Designing a minibinder for a deaminase domain

The target, a CMP/dCMP-type deaminase domain-containing protein from Actinomycetota, is represented by this sequence: MPELTEQDHRLLRRAVSVSAEARSNGNMPFGAILADPTGKILLEAENTGVTEANTLFHAETNLMHVAVSSLSLEQIANATLYTSCEPCAMCSGTMYWGGINRMVYAMGEDDLLELTGLHPDNPTMTGVGCRTILNSGQRQIDVSGPHIINEASAVHEGYWTDPAFQYHLSEGQ

The starting design is a 72-residue minibinder: QLTEPEKNKERLKEIFRLLRELPKLEDLEELKKTVKEAREILNKIDYSNIEVNAAKRLIKYYEEEVKEEEAQ

Predicted starting complex, target first:
């Protein structure tokens, strides 16, 4: 697996920091950023599924929604998306349609599943990886990950086992 | 005469125009001025959605960058 640049590491750590802020705000601990080739941050987004009461509001999906409405296609095509966790199928689809050409993720989906188990608030789709979706289209998207797994997973410690962090999908039944 | 929702739409457009310029600015005083202008417009918006939340986050990020640069 190709090594990340120092710029990539800095930006990936920023995405992990955003995931910590998501948790602090009462959401699932996922964060994502978009940066230009010089390393300047164009946008950041966090999971807002609990606070906005919308299961589709994943960090990467929120990020791409704002990106396509606020940045040019050229800016998106030249940017890199950094995310704290390997994107699910939905988020991978938004990256493809949004026009990014490179993404970097920290914690893998398998690493996340180890933390969550079969959790009703995060029904992980392990049968379809992000690379399958991102590389099945008419252009190739550069996918790099996992990286800094221990740093990324530390943000999740205690989250998935604490009943106080259950959100309304489970309805506390 | 613009309604309040139309004013908010125009405010959000102007915020993102300013935010697109932030990565390009090299002068600290111009960066500080631009971030302050974006914050002042944001303070007039009385609703929240994905775009407003993204604006808030990016403004906060660059406000912290300005503070770090001033402390050096």
């Amino acid at each position: 697996m190709p090594e990340l640049t120092e710029q990539d590491h800095r930006l990936l750590r920023r995405a992990v920091s955003v995931s910590a802020e998501a948790r602090s705000n009462g959401n699932m601990p996922f964060g994502a950023i978009l940066a230009d080739p010089t390393g300047k941050i164009l946008l950041e987004a966090e999971n807002t599924g609990v606070t906005e009461a919308n299961t589709l509001f994943h960090a990467e999906t929120n990020l791409m929604h704002v990106a396509v409405s606020s940045l040019s296609l050229e800016q998106i095509a030249n940017a890199t998306l950094y995310t704290s966790c390997e994107p699910c199928a939905m988020c991978s689809g938004t990256m493809y349609w949004g026009g990014i050409n490179r993404m970097v993720y920290a914690m893998g989906e398998d690493d996340l599943l180890e933390l969550t188990g079969l959790h009703p608030d995060n029904p992980t789709m392990t049968g379809v990886g992000c690379r399958t979706i991102l590389n099945s289209g008419q252009r190739q998207i550069d996918v790099s990950g996992p990286h800094i797994i221990n740093e990324a997973s530390a943000v999740h410690e205690g989250y998935w086992t604490d009943p106080a962090f259950q959100y309304h999908l489970s309805e506390g039944q | 005469q613009l309604t309040e929702p139309e004013k908010n739409k125009e405010r959000l457009k102007e915020i993102f125009r300013l935010l697109r310029e932030l990565p390009k600015l090299e002068d600290l005083e111009e960066l500080k001025k631009t971030v302050k202008e974006a914050r002042e417009i944001l303070n007039k918006i009385d609703y929240s959605n994905i775009e407003v939340n993204a604006a808030k986050r990016l403004i906060k990020y660059y406000e912290e960058e300005v503070k770090e640069e001033e402390a050096q």

The site combines a target strand, L42 to E46, with nearby loops and helices. From the binder's first helix, F16, R20 and P23 reach the target around V66, S70 and L42. The binder's third helix runs from I50, beside target F57, past R57, which faces several target glutamates, to Y61 and Y62, beside target I41.

All structures and binding changes described here are computed predictions, not observations. Each trial makes substitutions in the best binder so far, called the parent, and is compared with it.

Trial 1 is F16G+L19V, in the first helix. F16 lies against target V66 and S70, while L19 has no lasting contact with the target. Predicted binding is improved, and this design becomes the parent. Neither new residue holds a contact, and the binder also loses those of R20 with target S70 and L71 and of P23 with target K40. The contacts do not explain the gain, and neither substitution can be credited alone.

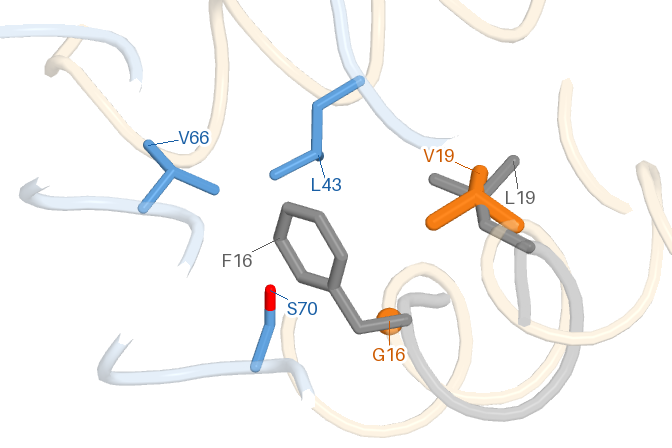
F16G+L19V near target L43, V66 and S70, with old side chains in gray, new ones in orange and target residues in blue. Here and below, any dashes link polar atoms that lie close in one sampled model; the discussion ignores those that don't recur across predictions.

Trial 2 is G16Y, at a glycine that makes no steady contact. Predicted binding is essentially unchanged, so the parent stays. The tyrosine reaches target V66 and S70, and binder L58 gains contact with target L43. Covering this patch with a ring apparently brings little benefit by itself.

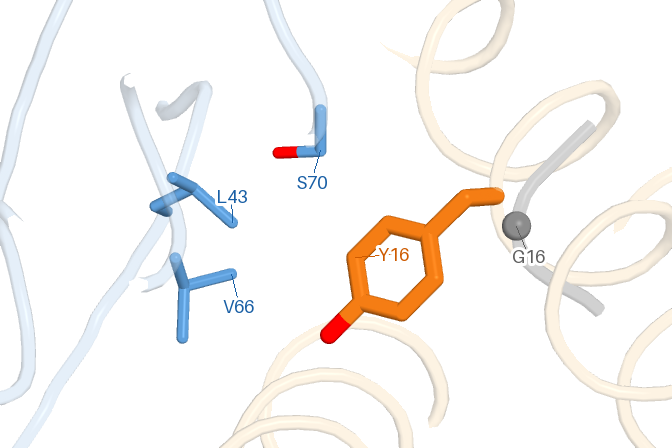
G16Y with target L43, V66 and S70.

Trial 3 is G16Y+E51Y, pairing the same change at the glycine with one in the third helix, where E51 only grazes target V66 and S69. The pair is favored by the calculation and carried forward. Y16 and L58 make the contacts seen in trial 2, and Y51 rests against target V66. Since G16Y alone is neutral, the gain points to Y51, at least alongside Y16. An aromatic ring probably suits the nonpolar valine better than a carboxylate does.

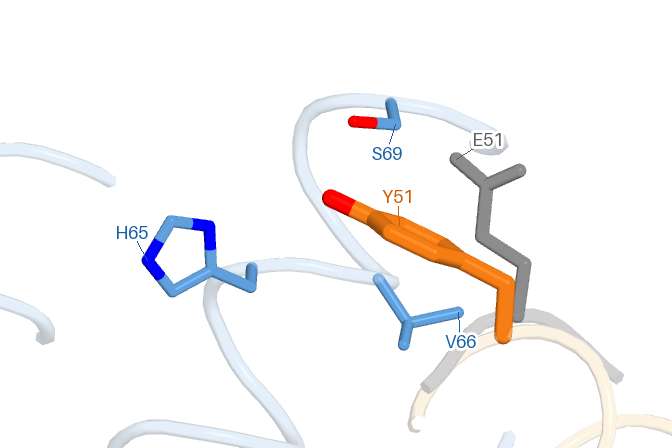
E51Y with target H65, V66 and S69.

Trial 4, L58V, changes a third-helix leucine that sits against target I41, L42 and L43. Predicted binding is greatly reduced. The calculation cannot place the variant reliably, so its contacts are unknown. Valine is shorter and less suited to a helix, and may fail to reach this hydrophobic stretch.

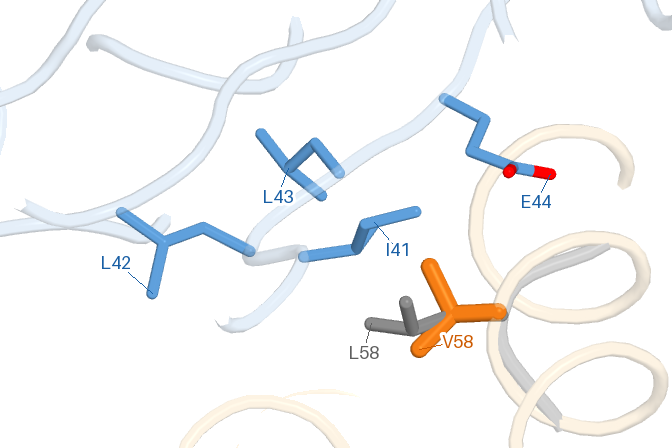
L58V laid onto the parent's pose, with target I41, L42, L43 and E44.

Trial 5 is P23V, at a first-helix proline touching target K40 and L42. The variant is expected to be a much weaker binder. Yet V23 still meets target L42, the backbones of binder V23 and L25 hydrogen-bond to target K40, and binder R20 settles against target S70. These contacts do not account for the loss; perhaps proline maintains a useful local backbone shape.

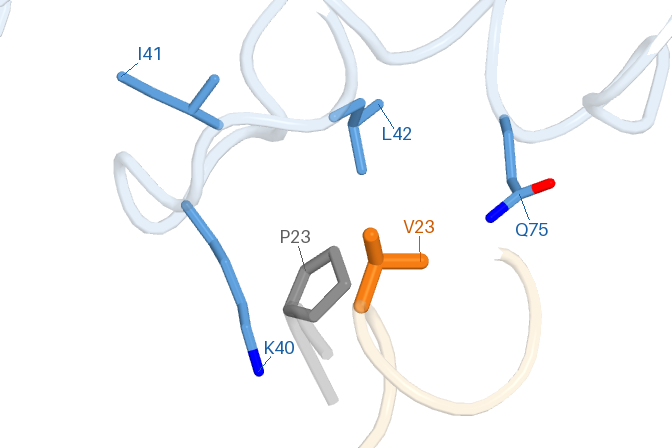
P23V with target K40, I41, L42 and Q75.

Trial 6 is R20N+Y61M. R20 hydrogen-bonds to the backbone of target S70, and Y61 lies against target R14 and I41. The pair is disfavored by the calculation. N20 preserves the hydrogen bond, while M61 keeps target I41 but loses target R14. A flat ring may cover the arginine better than methionine can, though the two substitutions are not tested separately.

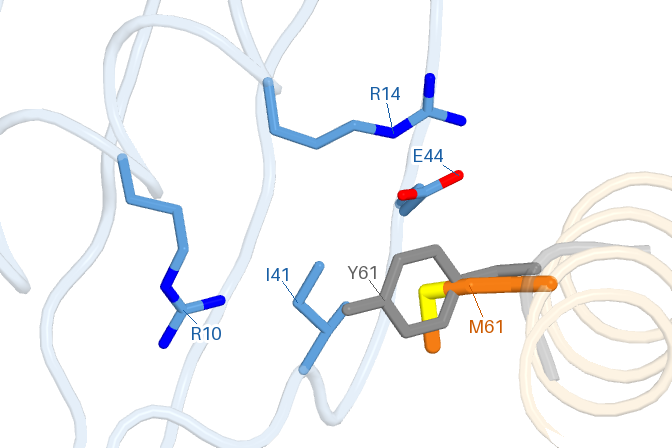
Y61M with target R10, R14, I41 and E44.

Trial 7, R20L+I50S, again replaces the arginine bonded to target S70, along with an isoleucine nestled against target F57, N62 and H65. Predicted binding is sharply reduced, and no dependable bound arrangement emerges. A small polar serine would plausibly give up the isoleucine's packing, but R20L may also contribute.

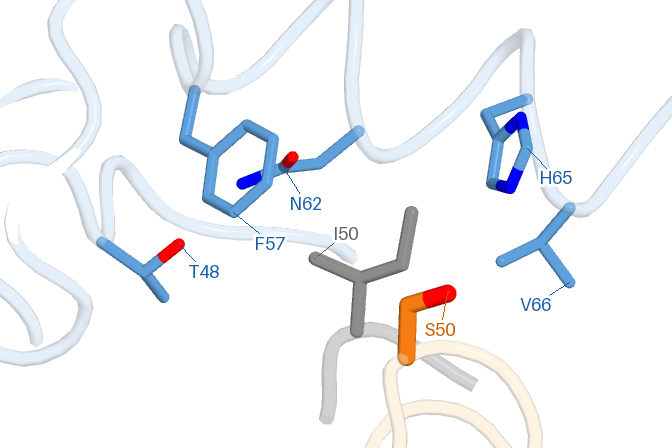
I50S with target T48, F57, N62, H65 and V66.

Trial 8 is R20I alone, at the arginine that bonds to the backbone of target S70. This design is expected to be a stronger binder and becomes the parent. I20 only brushes target S70 and L71, so new contacts hardly explain the gain. The hydrogen bond is evidently dispensable. That casts more suspicion on I50S in trial 7, although leucine and isoleucine need not behave alike at position 20.

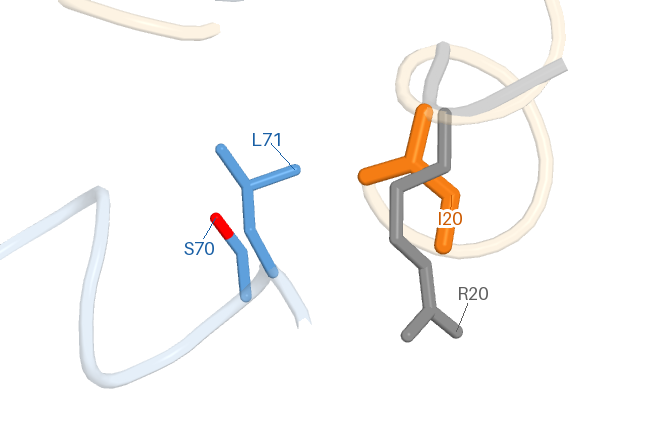
R20I with target S70 and L71.

Trial 9 is I20F+P23D. I20 lies at the fringe of target S70 and L71, and P23 touches target L42. The calculation strongly disfavors the pair and finds no reliable placement for the binder. Aspartate would remove proline's backbone constraint and put a charge beside a leucine, while phenylalanine might be too bulky. Either could be responsible.

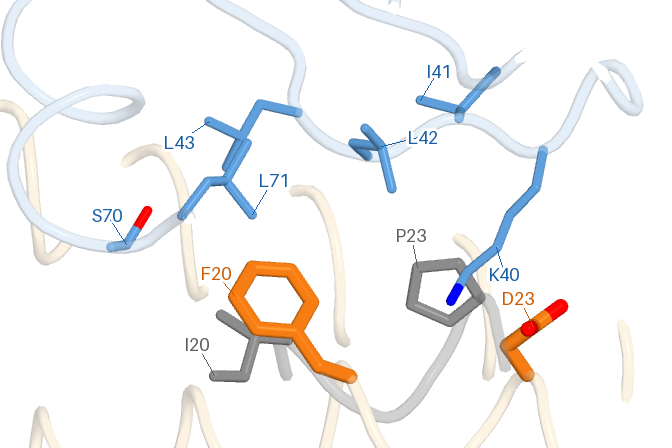
I20F+P23D with target K40, I41, L42, L43, S70 and L71.

Trial 10 is K24E+A54M. K24, in the first helix, just reaches target Q75, and A54, in the third, contacts target V66. Predicted binding is greatly reduced. E24 has no steady partner, whereas M54 extends among target L43, E44, A45, N62, L63 and V66. Binder Y51 gains hydrogen bonds to target H65 and S69, but I50 trades target F57 for V66, and binder R57 loses target V18. The methionine may crowd the middle of the interface and displace its neighbors, though K24E could share the blame. More contacts need not mean a better fit.

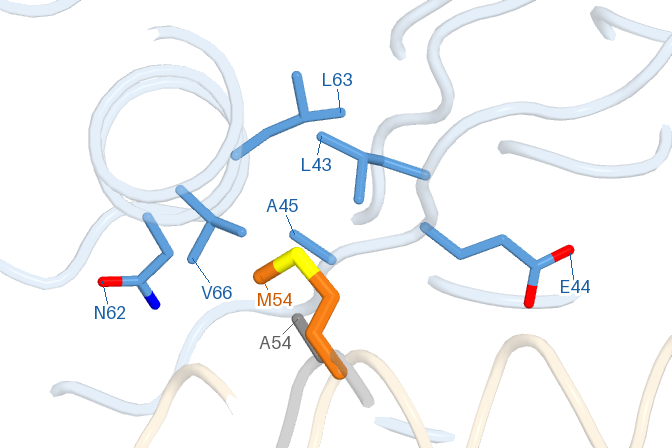
A54M with target L43, E44, A45, N62, L63 and V66.

Trial 11, K24E+L58M, changes the same lysine near target Q75 and the leucine that now rests on target L42 and L43. The result is expected to be a weaker binder. M58 covers target I41, L42 and L43, and binder Y51 gains contact with target H65, but E24 lies close to target D36. Repulsion between these acids is one plausible cost, and methionine's greater flexibility is another.

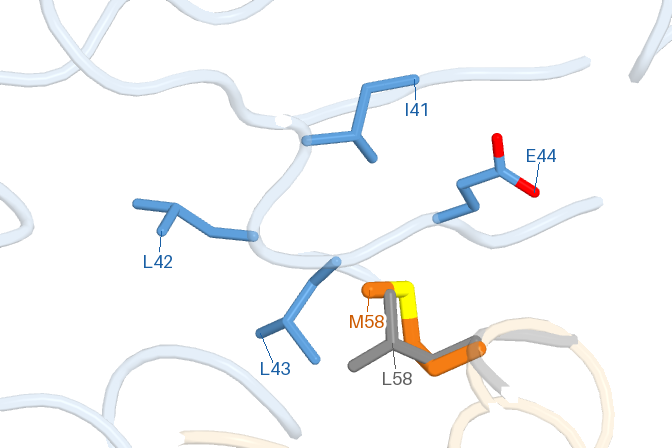
L58M with target I41, L42, L43 and E44.

Trial 12 is Y51Q, at the tyrosine lying against target V66. Predicted binding is reduced. Glutamine forms a hydrogen bond with target H65 and gives up the valine contact. Together with trial 3, this suggests that nonpolar packing is worth more here than a polar interaction, which must compete with water.

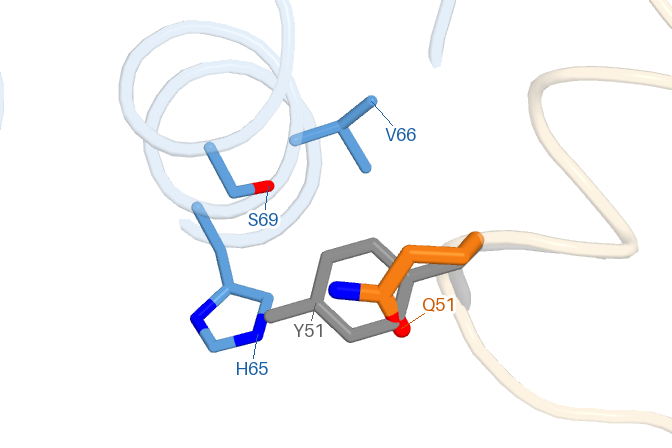
Y51Q with target H65, V66 and S69.

Trial 13 is R57V. Binder R57 forms salt bridges with target E21, E44 and E46 and lies along target V18 and E44, although it is also near the positively charged target R14. The substitution is strongly disfavored by the calculation, which leaves the binder's position uncertain. Valine has neither the charge nor the reach to engage the glutamates, the likely reason for the loss.

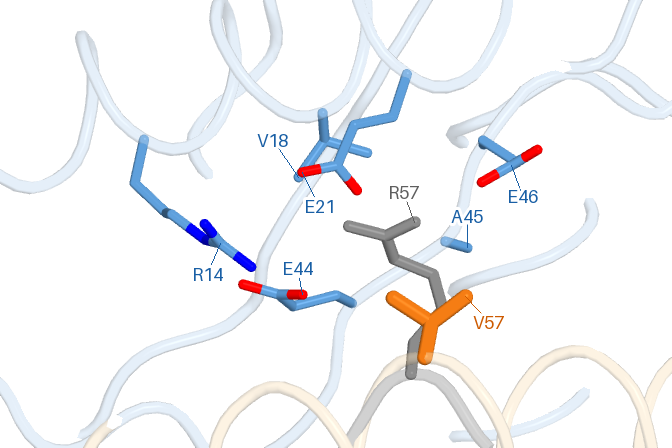
R57V laid onto the parent's pose, with target R14, V18, E21, E44, A45 and E46.

Trial 14, R57G+Y61K, replaces that salt-bridging arginine and the tyrosine that covers target R14 and I41. A much weaker binder is expected, and the complex cannot be modelled with confidence. Given trial 13, losing the arginine may be enough. Glycine could also loosen the helix, and lysine could repel target R14.

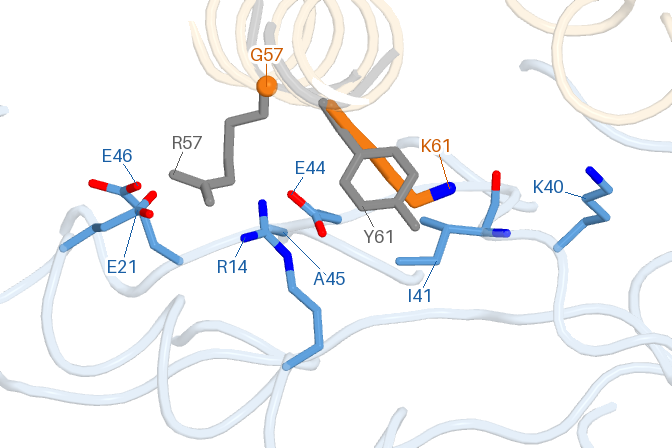
R57G+Y61K laid onto the parent's pose, with target residues including R14, E21, I41, E44 and E46.

Trial 15 is I50L+R57F. I50 contacts target F57, N62 and H65, while binder R57 pairs with the glutamate cluster. Predicted binding is greatly reduced. The binder shifts, with L50 meeting target N62 and V66 and the new phenylalanine meeting target L43 and E44. Binder Y51 and Y61 gain hydrogen bonds to target H65 and D36, respectively, but Y16 leaves target V66, and both P23 and L58 leave target L42. The missing salt bridges probably matter, although the effect of I50L is not isolated.

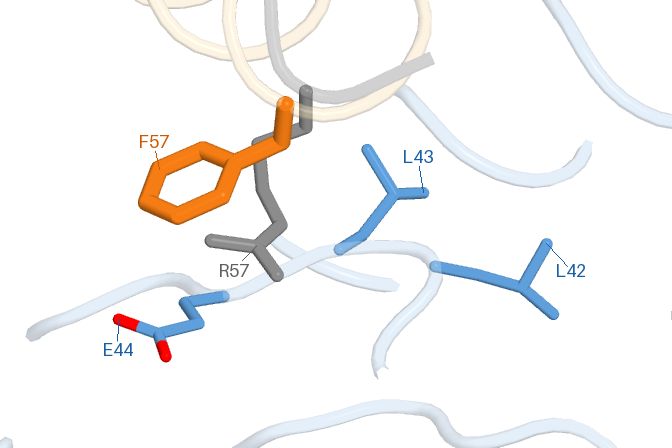
R57F with target L43, E44 and L42, the parent laid onto the variant's pose.

The best design is the parent established in trial 8. It carries F16Y+L19V+R20I+E51Y relative to the start, and its predicted binding is greatly improved, with a confidently modelled interface.

Its sequence is: QLTEPEKNKERLKEIYRLVIELPKLEDLEELKKTVKEAREILNKIDYSNIYVNAAKRLIKYYEEEVKEEEAQ

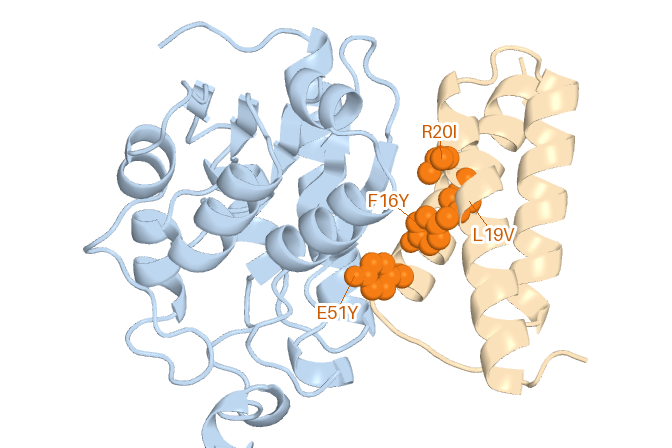
The whole final complex, with the target in pale blue, the binder in pale orange and side chains that differ from the start as orange spheres.

Against this target, the predictions favor an interface carried mainly by the binder's third helix. Position 57 calls for a long, positive side chain facing target E21, E44 and E46, since every tested variant without the arginine fares far worse. Around it, the favored binder has isoleucine at 50 against target F57, N62 and H65, tyrosine at 51 and a small alanine at 54 against target V66, and leucine at 58 on target L42 and L43. Binder Y61 covers target R14 and I41, and Y62, which is never varied, hydrogen-bonds to the backbone of target I41. The preferences at 50, 54 and 61 are less certain because they rest on paired substitutions.

In the first helix, the predictions favor proline at 23 beside target L42 and isoleucine over arginine at 20, and they tolerate tyrosine at 16. They argue against valine at 23 or 58 and against glutamate or glutamine at 51. More tentatively, they also discourage a small polar residue at 50, bulk at 54 and a negative charge near target D36.